# Designing a nanobody against bacterial B42

Target, B42: MIEAGLDILTLAEVASYLRVTKRTLYRLAQEGTLPAFKLGGTWRFRRDELNQWITENIGKQRIGDP

Starting nanobody: QVKLQQSGGGLVQPGGSLRLSCAASESISRFLAMGWYRQAPGNQRELVATILSFGTTDYADSVKGRFTISRDNAKNTVYLQMNNLEPGDTAVYYCNLARFLSSGGIEDYWGQGTQVTVSS

Predicted complex (target, then binder):
């Protein structure tokens, strides 16, 4: 387990990372849908928390008939 | 929409190797995550390996050091190199691509599955 990466990402960086628009990401952060915090009035994201959230949320559909 | 075509499975002796391929109908660079899962008879599906859009990889403990996930963005293909195969690796393997929905969820796309059988 690698716990040393406390990289803090901007909204623009995370939008690219998640392949989602900045507008959608802003809304999701405000709604609390994914892990985020505010710093100086702008949304910020911890890379480790995002990676964990992604891992917990992928692969949830049933395997079998696509 | 996105179609995933798997290949590379089959029957192999213990200690052998196989490489699974998963070709996507569109650019894999548009996905936040790619992975391989497996399901053996009588067992729940388990995660085998993942690669995230930033290149971070993760593996199940049971396959660490033996399996390697990789990708080729030019060929829109995800691979699983499986070395030193054991009978316990026998399962149907599924590739998975995941992308973010504008609604706030993650949508998964699954390949058709390929059987890997490690004979005793």
């Amino acid at each position: 387990m690698i716990e040393a990466g406390l990289d803090i990402l901007t909204l623009a960086e995370v939008a690219s990372y998640l392949r989602v628009t900045k507008r959608t990401l802003y809304r999701l952060a405000q709604e609390g849908t994914l892990p985020a915090f505010k710093l100086g009035g702008t949304w910020r994201f911890r890379r480790d928390e995002l990676n964990q959230w992604i891992t917990e949320n992928i692969g949830k559909q049933r395997i079998g008939d696509p | 929409q996105v179609k995933l075509q798997q290949s590379g499975g089959g029957l192999v002796q213990p200690g052998g190797s196989l490489r699974l391929s998963c070709a996507a109908s569109e650019s894999i660079s548009r996905f936040l995550a790619m992975g391989w899962y497996r399901q053996a008879p009588g067992n729940q599906r388990e995660l085998v390996a993942t690669i995230l859009s930033f290149g971070t990889t993760d593996y199940a403990d049971s396959v660490k050091g033996r399996f390697t996930i990789s990708r080729d963005n030019a060929k829109n293909t995800v691979y699983l190199q499986m070395n030193n195969l054991e009978p316990g690796d026998t399962a149907v393997y599924y590739c998975n691509l995941a992308r973010f929905l504008s609604s706030g969820g993650i949508e998964d796309y699954w390949g058709q599955g390929t059987q890997v059988t490690v004979s005793s």

The site combines two regions of the target: one around Y17, L18, V20 and L28, and a helix carrying N51, W53 and I54 that runs into a loop at I58 and G59. All three nanobody CDRs reach it. Numbering is sequential along each chain rather than by an antibody scheme.

Every structure and binding effect here is predicted, not measured. Each candidate is made from, and compared with, the best design so far, called the parent sequence.

## S29L/F100N

Problem: What does S29L/F100N do in CDR1 and CDR3?

Solution: The calculation finds little difference, so the parent sequence stays. The nanobody adopts another pose. Its residue 29 loses a backbone hydrogen bond to target R19, and N100 lies against target I54, whereas F100 touched L18, V20, L28 and W53. The new pose obscures each mutation's effect.

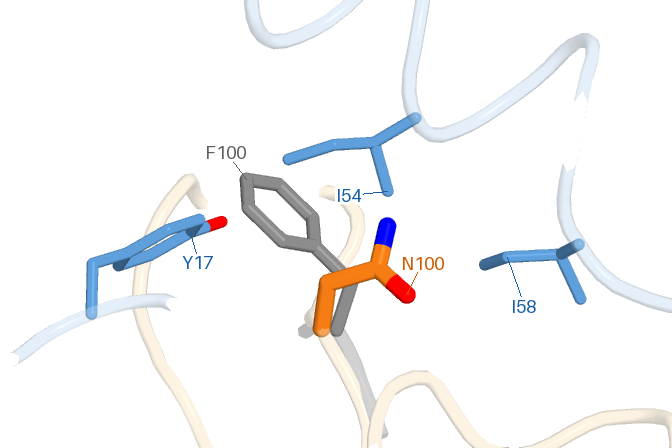
F100N with target Y17, I54 and I58, the old binder overlaid on the new pose; in close-ups, old side chains are gray, new ones orange and target residues blue. Only one of the repeated predictions is pictured each time, with dashes for its possible hydrogen bonds; some don't hold up in repeat predictions, and the text doesn't count them.

## S29G

Problem: Does S29G, which removes a side chain, matter?

Solution: It is neutral in the calculation and is not kept. The hydrogen bond to target R19 uses the nanobody's backbone, which glycine still supplies.

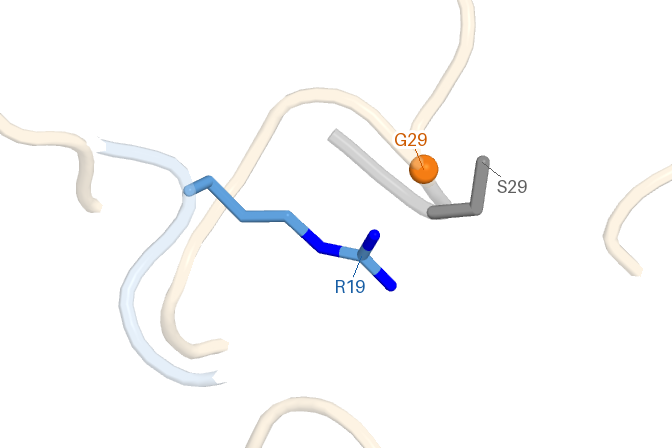
S29G beside target R19.

## L32I

Problem: How does L32I, which moves a side-chain branch in CDR1, fare?

Solution: It is favored by the calculation and becomes the parent sequence. Leucine touched target I54, while isoleucine reaches both I54 and L18, probably fitting this nonpolar surface better. Nanobody W110 also gains a hydrogen bond to the target's Q61 backbone.

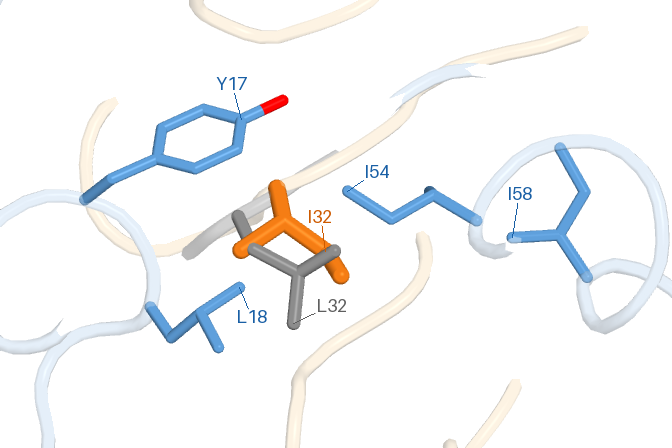
L32I with target Y17, L18, I54 and I58.

## S53A

Problem: What follows from S53A in CDR2?

Solution: The calculation has no clear preference, and serine stays. In this parent sequence serine only grazes target Y17. Alanine rests against it, without evident benefit.

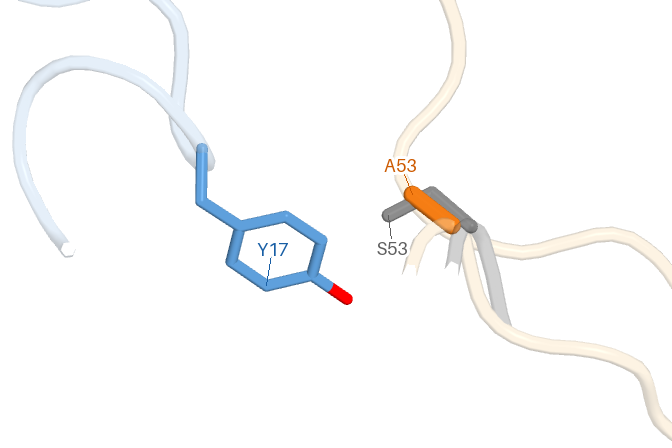
S53A beside target Y17.

## F54D/D58L

Problem: What happens when F54D/D58L relocates a negative charge within CDR2?

Solution: The calculation favors the pair, and both are carried forward. Nanobody F54 lay against target I2, Y17 and R47. Aspartate keeps the Y17 contact, forms a salt bridge with R47 and hydrogen-bonds to N51. Nanobody L58 meets target T55, where aspartate had no steady partner. Either mutation could explain the gain, which comes despite nanobody R30 now sitting near the like-charged target R19.

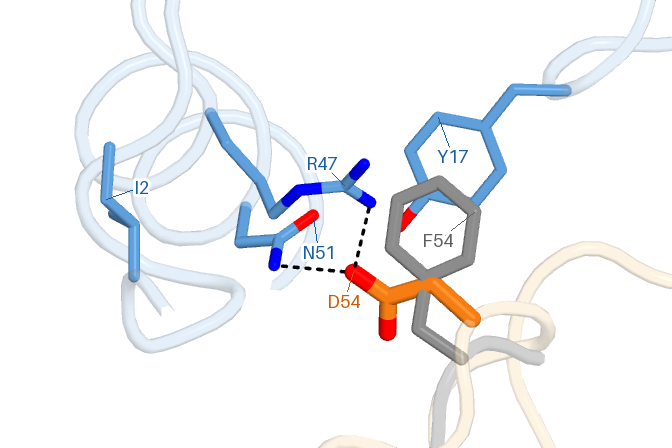
F54D with target I2, Y17, R47 and N51.

## D108H

Problem: How does D108H in CDR3 compare?

Solution: It is disfavored by the calculation and dropped. Aspartate hydrogen-bonded to the target backbone at G59 and K60, while histidine bonds to the I58 backbone. The pose shifts, and nanobody S102 loses its backbone bond to target R27. A compact carboxylate, good at accepting bonds from backbone NH groups, probably suits this loop better.

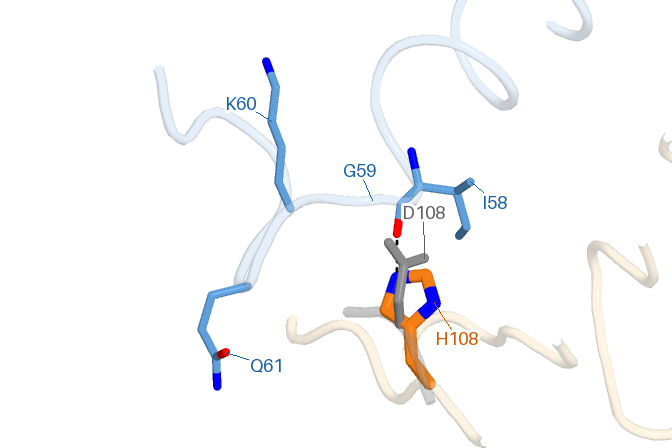
D108H with target I58, G59, K60 and Q61.

## F100M/D108Y

Problem: What is the effect of F100M/D108Y?

Solution: The calculation disfavors this candidate, leaving the parent sequence unchanged. Methionine keeps target L18, V20 and W53 but loses L28. Tyrosine trades aspartate's bonds to target G59 and K60 for one to the N57 backbone. Losing aspartate is a plausible cause, as with D108H, but methionine may contribute.

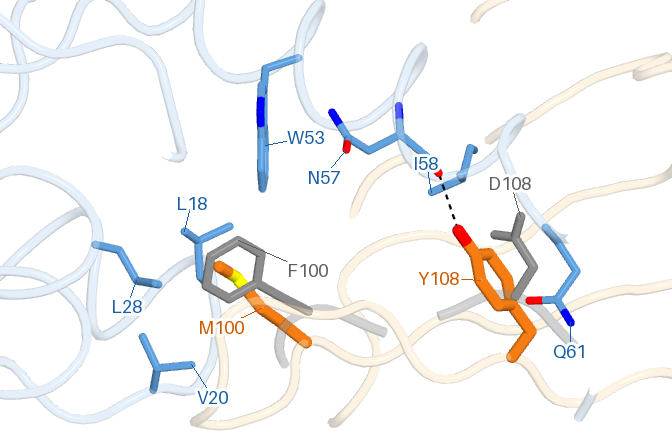
F100M/D108Y with target L18, V20, L28, W53, N57, I58 and Q61.

## I32V

Problem: What does I32V, one carbon shorter, change?

Solution: The computed result is about even, so isoleucine remains. Valine keeps target L18 but loses I54, suggesting that L18 is the more useful contact.

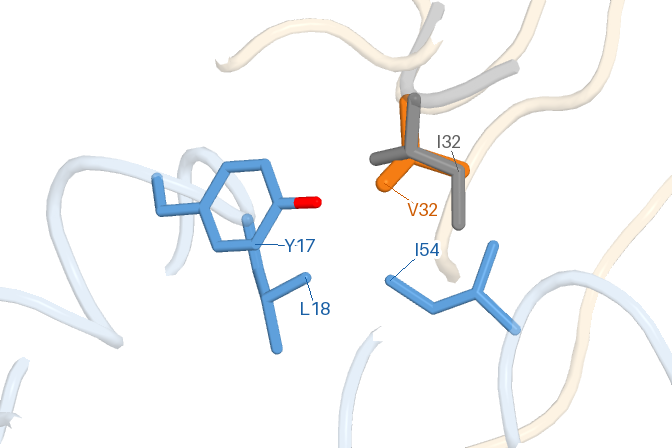
I32V with target Y17, L18 and I54.

## F100R

Problem: How is the charge introduced by F100R received?

Solution: This mutation is strongly disfavored by the calculation and discarded. No reliable pose emerges, so its contacts are unknown. Phenylalanine sat among target L18, V20, L28 and W53, where burying a charge would probably be costly.

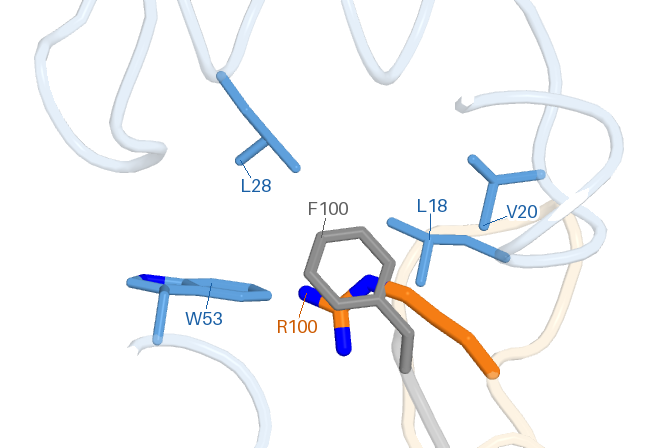
F100R with target L18, V20, L28 and W53.

## L52F

Problem: What comes of the ring that L52F adds to CDR2?

Solution: It is neither favored nor disfavored, and leucine stays. Phenylalanine extends the contact from target N51 to I54 and T55. However, nanobody A33, D54 and L58 each lose an interaction, which may cancel the gain.

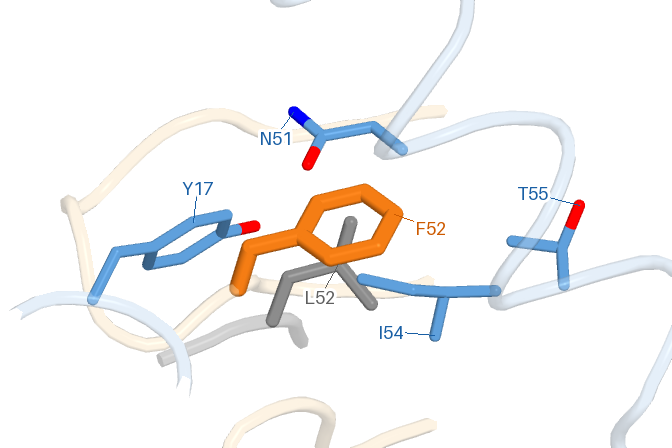
L52F with target Y17, N51, I54 and T55.

## S103Y

Problem: Does S103Y in CDR3 make a difference?

Solution: The calculation rates it level with the parent sequence, which stands. Serine only brushed target L28. In a shifted pose, Y103 makes a backbone hydrogen bond to target R27, while nanobody S102 switches from R27 to T21. Bonds seem largely to be exchanged.

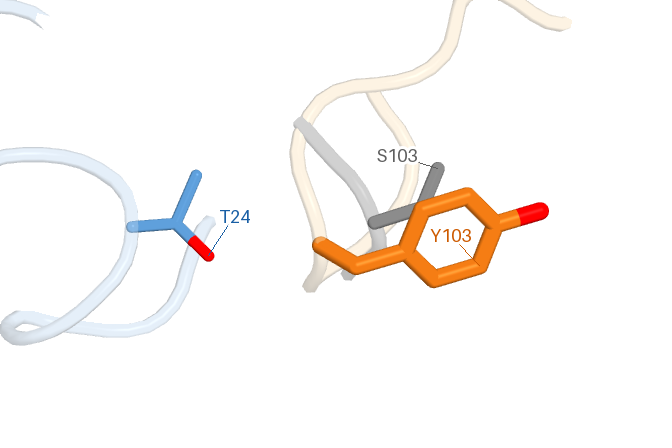
S103Y near target T24, with the old binder overlaid on the new pose.

## R30S

Problem: What happens when R30S removes a positive charge from CDR1?

Solution: Little changes in the calculation, and arginine is retained. Serine scarcely meets target R19 and removes the like-charge pairing, so that repulsion was probably minor.

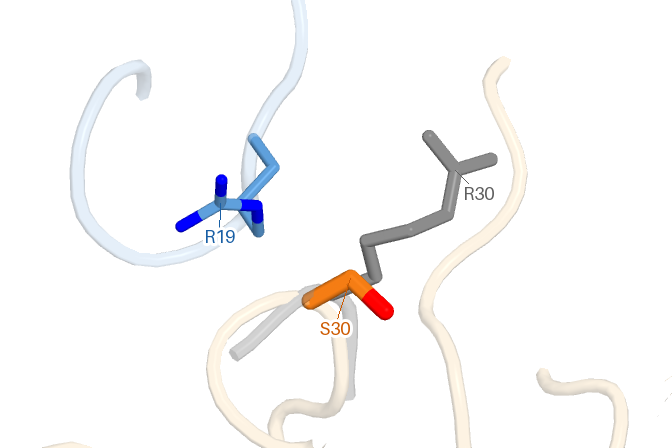
R30S beside target R19.

## F100L

Problem: How does F100L, replacing a ring with a branched chain, fare?

Solution: Leucine is favored by the calculation, giving a new parent sequence. It keeps target L18 and V20 but gives up L28 and W53. Elsewhere, nanobody S53 gains a hydrogen bond to the target's Y17 backbone, D54 loses its bond to N51, and R30 no longer crowds R19. The smaller side chain may let the nanobody seat more comfortably.

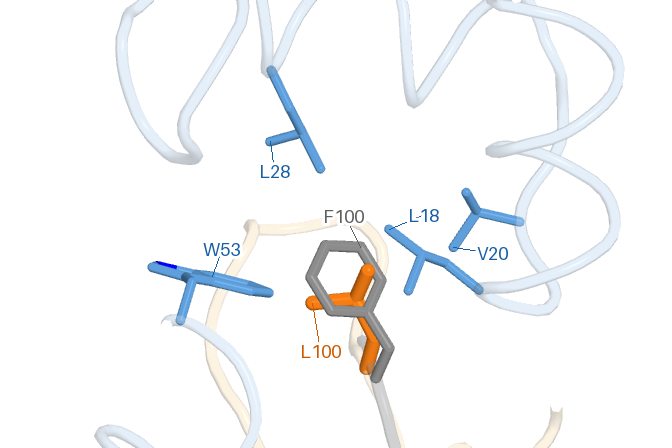
F100L with target L18, V20, L28 and W53.

## L100W

Problem: What does the double ring of L100W do?

Solution: The calculation disfavors it by a wide margin, so leucine stays. Tryptophan adds target L28 and W53 to leucine's contacts, but nanobody S102 loses its backbone bond to R27. Its bulk may displace CDR3, though the contacts alone do not explain so large a drop.

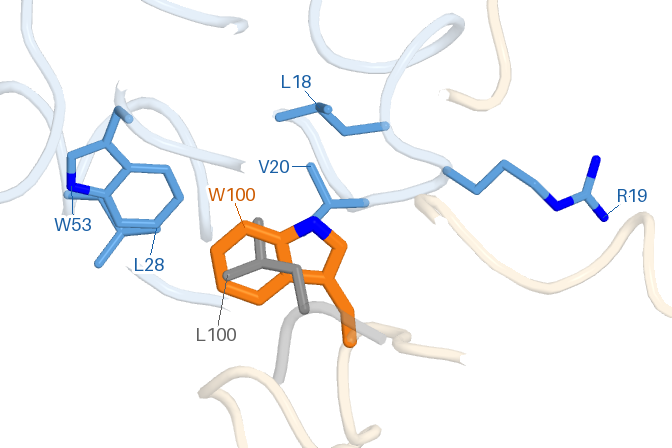
L100W with target L18, R19, V20, L28 and W53.

## R30D/L100F

Problem: How does R30D/L100F compare?

Solution: The pair is disfavored by the calculation and set aside. Aspartate, like arginine in the parent sequence, hardly reaches target R19. Phenylalanine regains target L28 and W53, while nanobody Y37 and D108 lose their packing against G59. This fits the earlier preference for leucine, although R30D may share the cost.

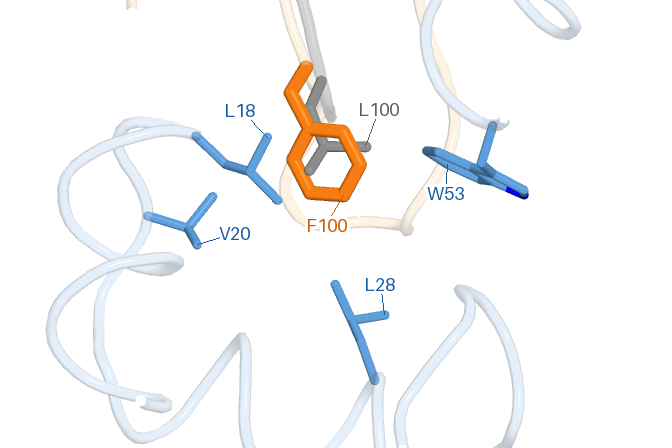
L100F with target L18, V20, L28 and W53.

## A98R/D108F

Problem: What results from A98R/D108F in CDR3?

Solution: The calculation strongly disfavors it, and neither mutation is kept. Arginine touches target I58 as alanine did, but nanobody A33 and I106 lose that contact. Phenylalanine retains target Q61 yet lacks aspartate's bond to the G59 backbone. Crowding and the missing bond may both matter.

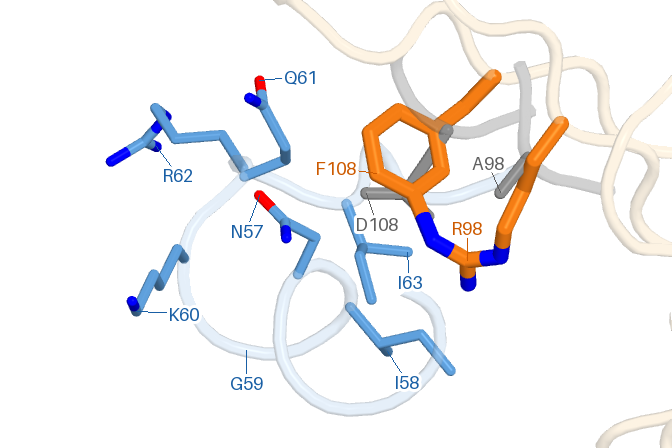
A98R/D108F with target N57, I58, G59, K60, Q61, R62 and I63.

## The resulting design

The best design carries L32I/F54D/D58L/F100L. The calculation strongly favors it over the starting nanobody, with moderate confidence in its predicted interface.

Final sequence: QVKLQQSGGGLVQPGGSLRLSCAASESISRFIAMGWYRQAPGNQRELVATILSDGTTLYADSVKGRFTISRDNAKNTVYLQMNNLEPGDTAVYYCNLARLLSSGGIEDYWGQGTQVTVSS

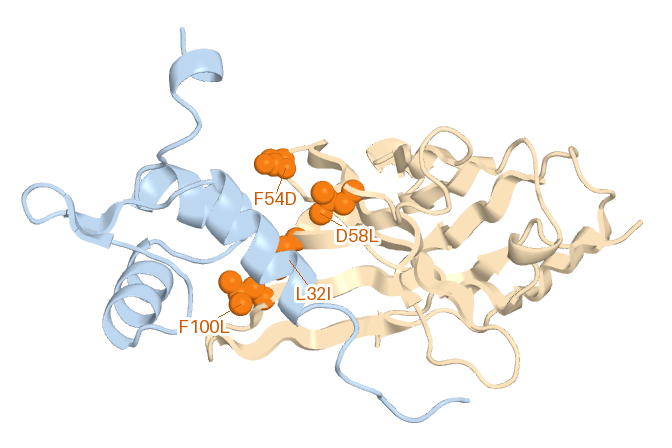
The final complex, with the target pale blue, the binder pale orange and side chains that differ from the start as orange spheres.

## What B42 wants from a binder

The predictions favor medium-sized, branched nonpolar side chains against target L18 and its neighbors: isoleucine or valine at nanobody position 32, and leucine at 100. Arginine and tryptophan are best avoided at 100, where touching more of the target does not improve predicted binding.

In CDR2, they favor nanobody D54 facing target R47 together with L58 on target T55, a pair tested only jointly. They also favor keeping nanobody D108 against the backbone of the target's G59 loop, since every candidate with a ring there is disfavored. Keeping nanobody A98 small beside target I58 seems prudent, though that evidence comes from a double mutation.

Nanobody positions 29, 30, 52, 53 and 103 tolerate the single mutations tried, without a clear predicted gain.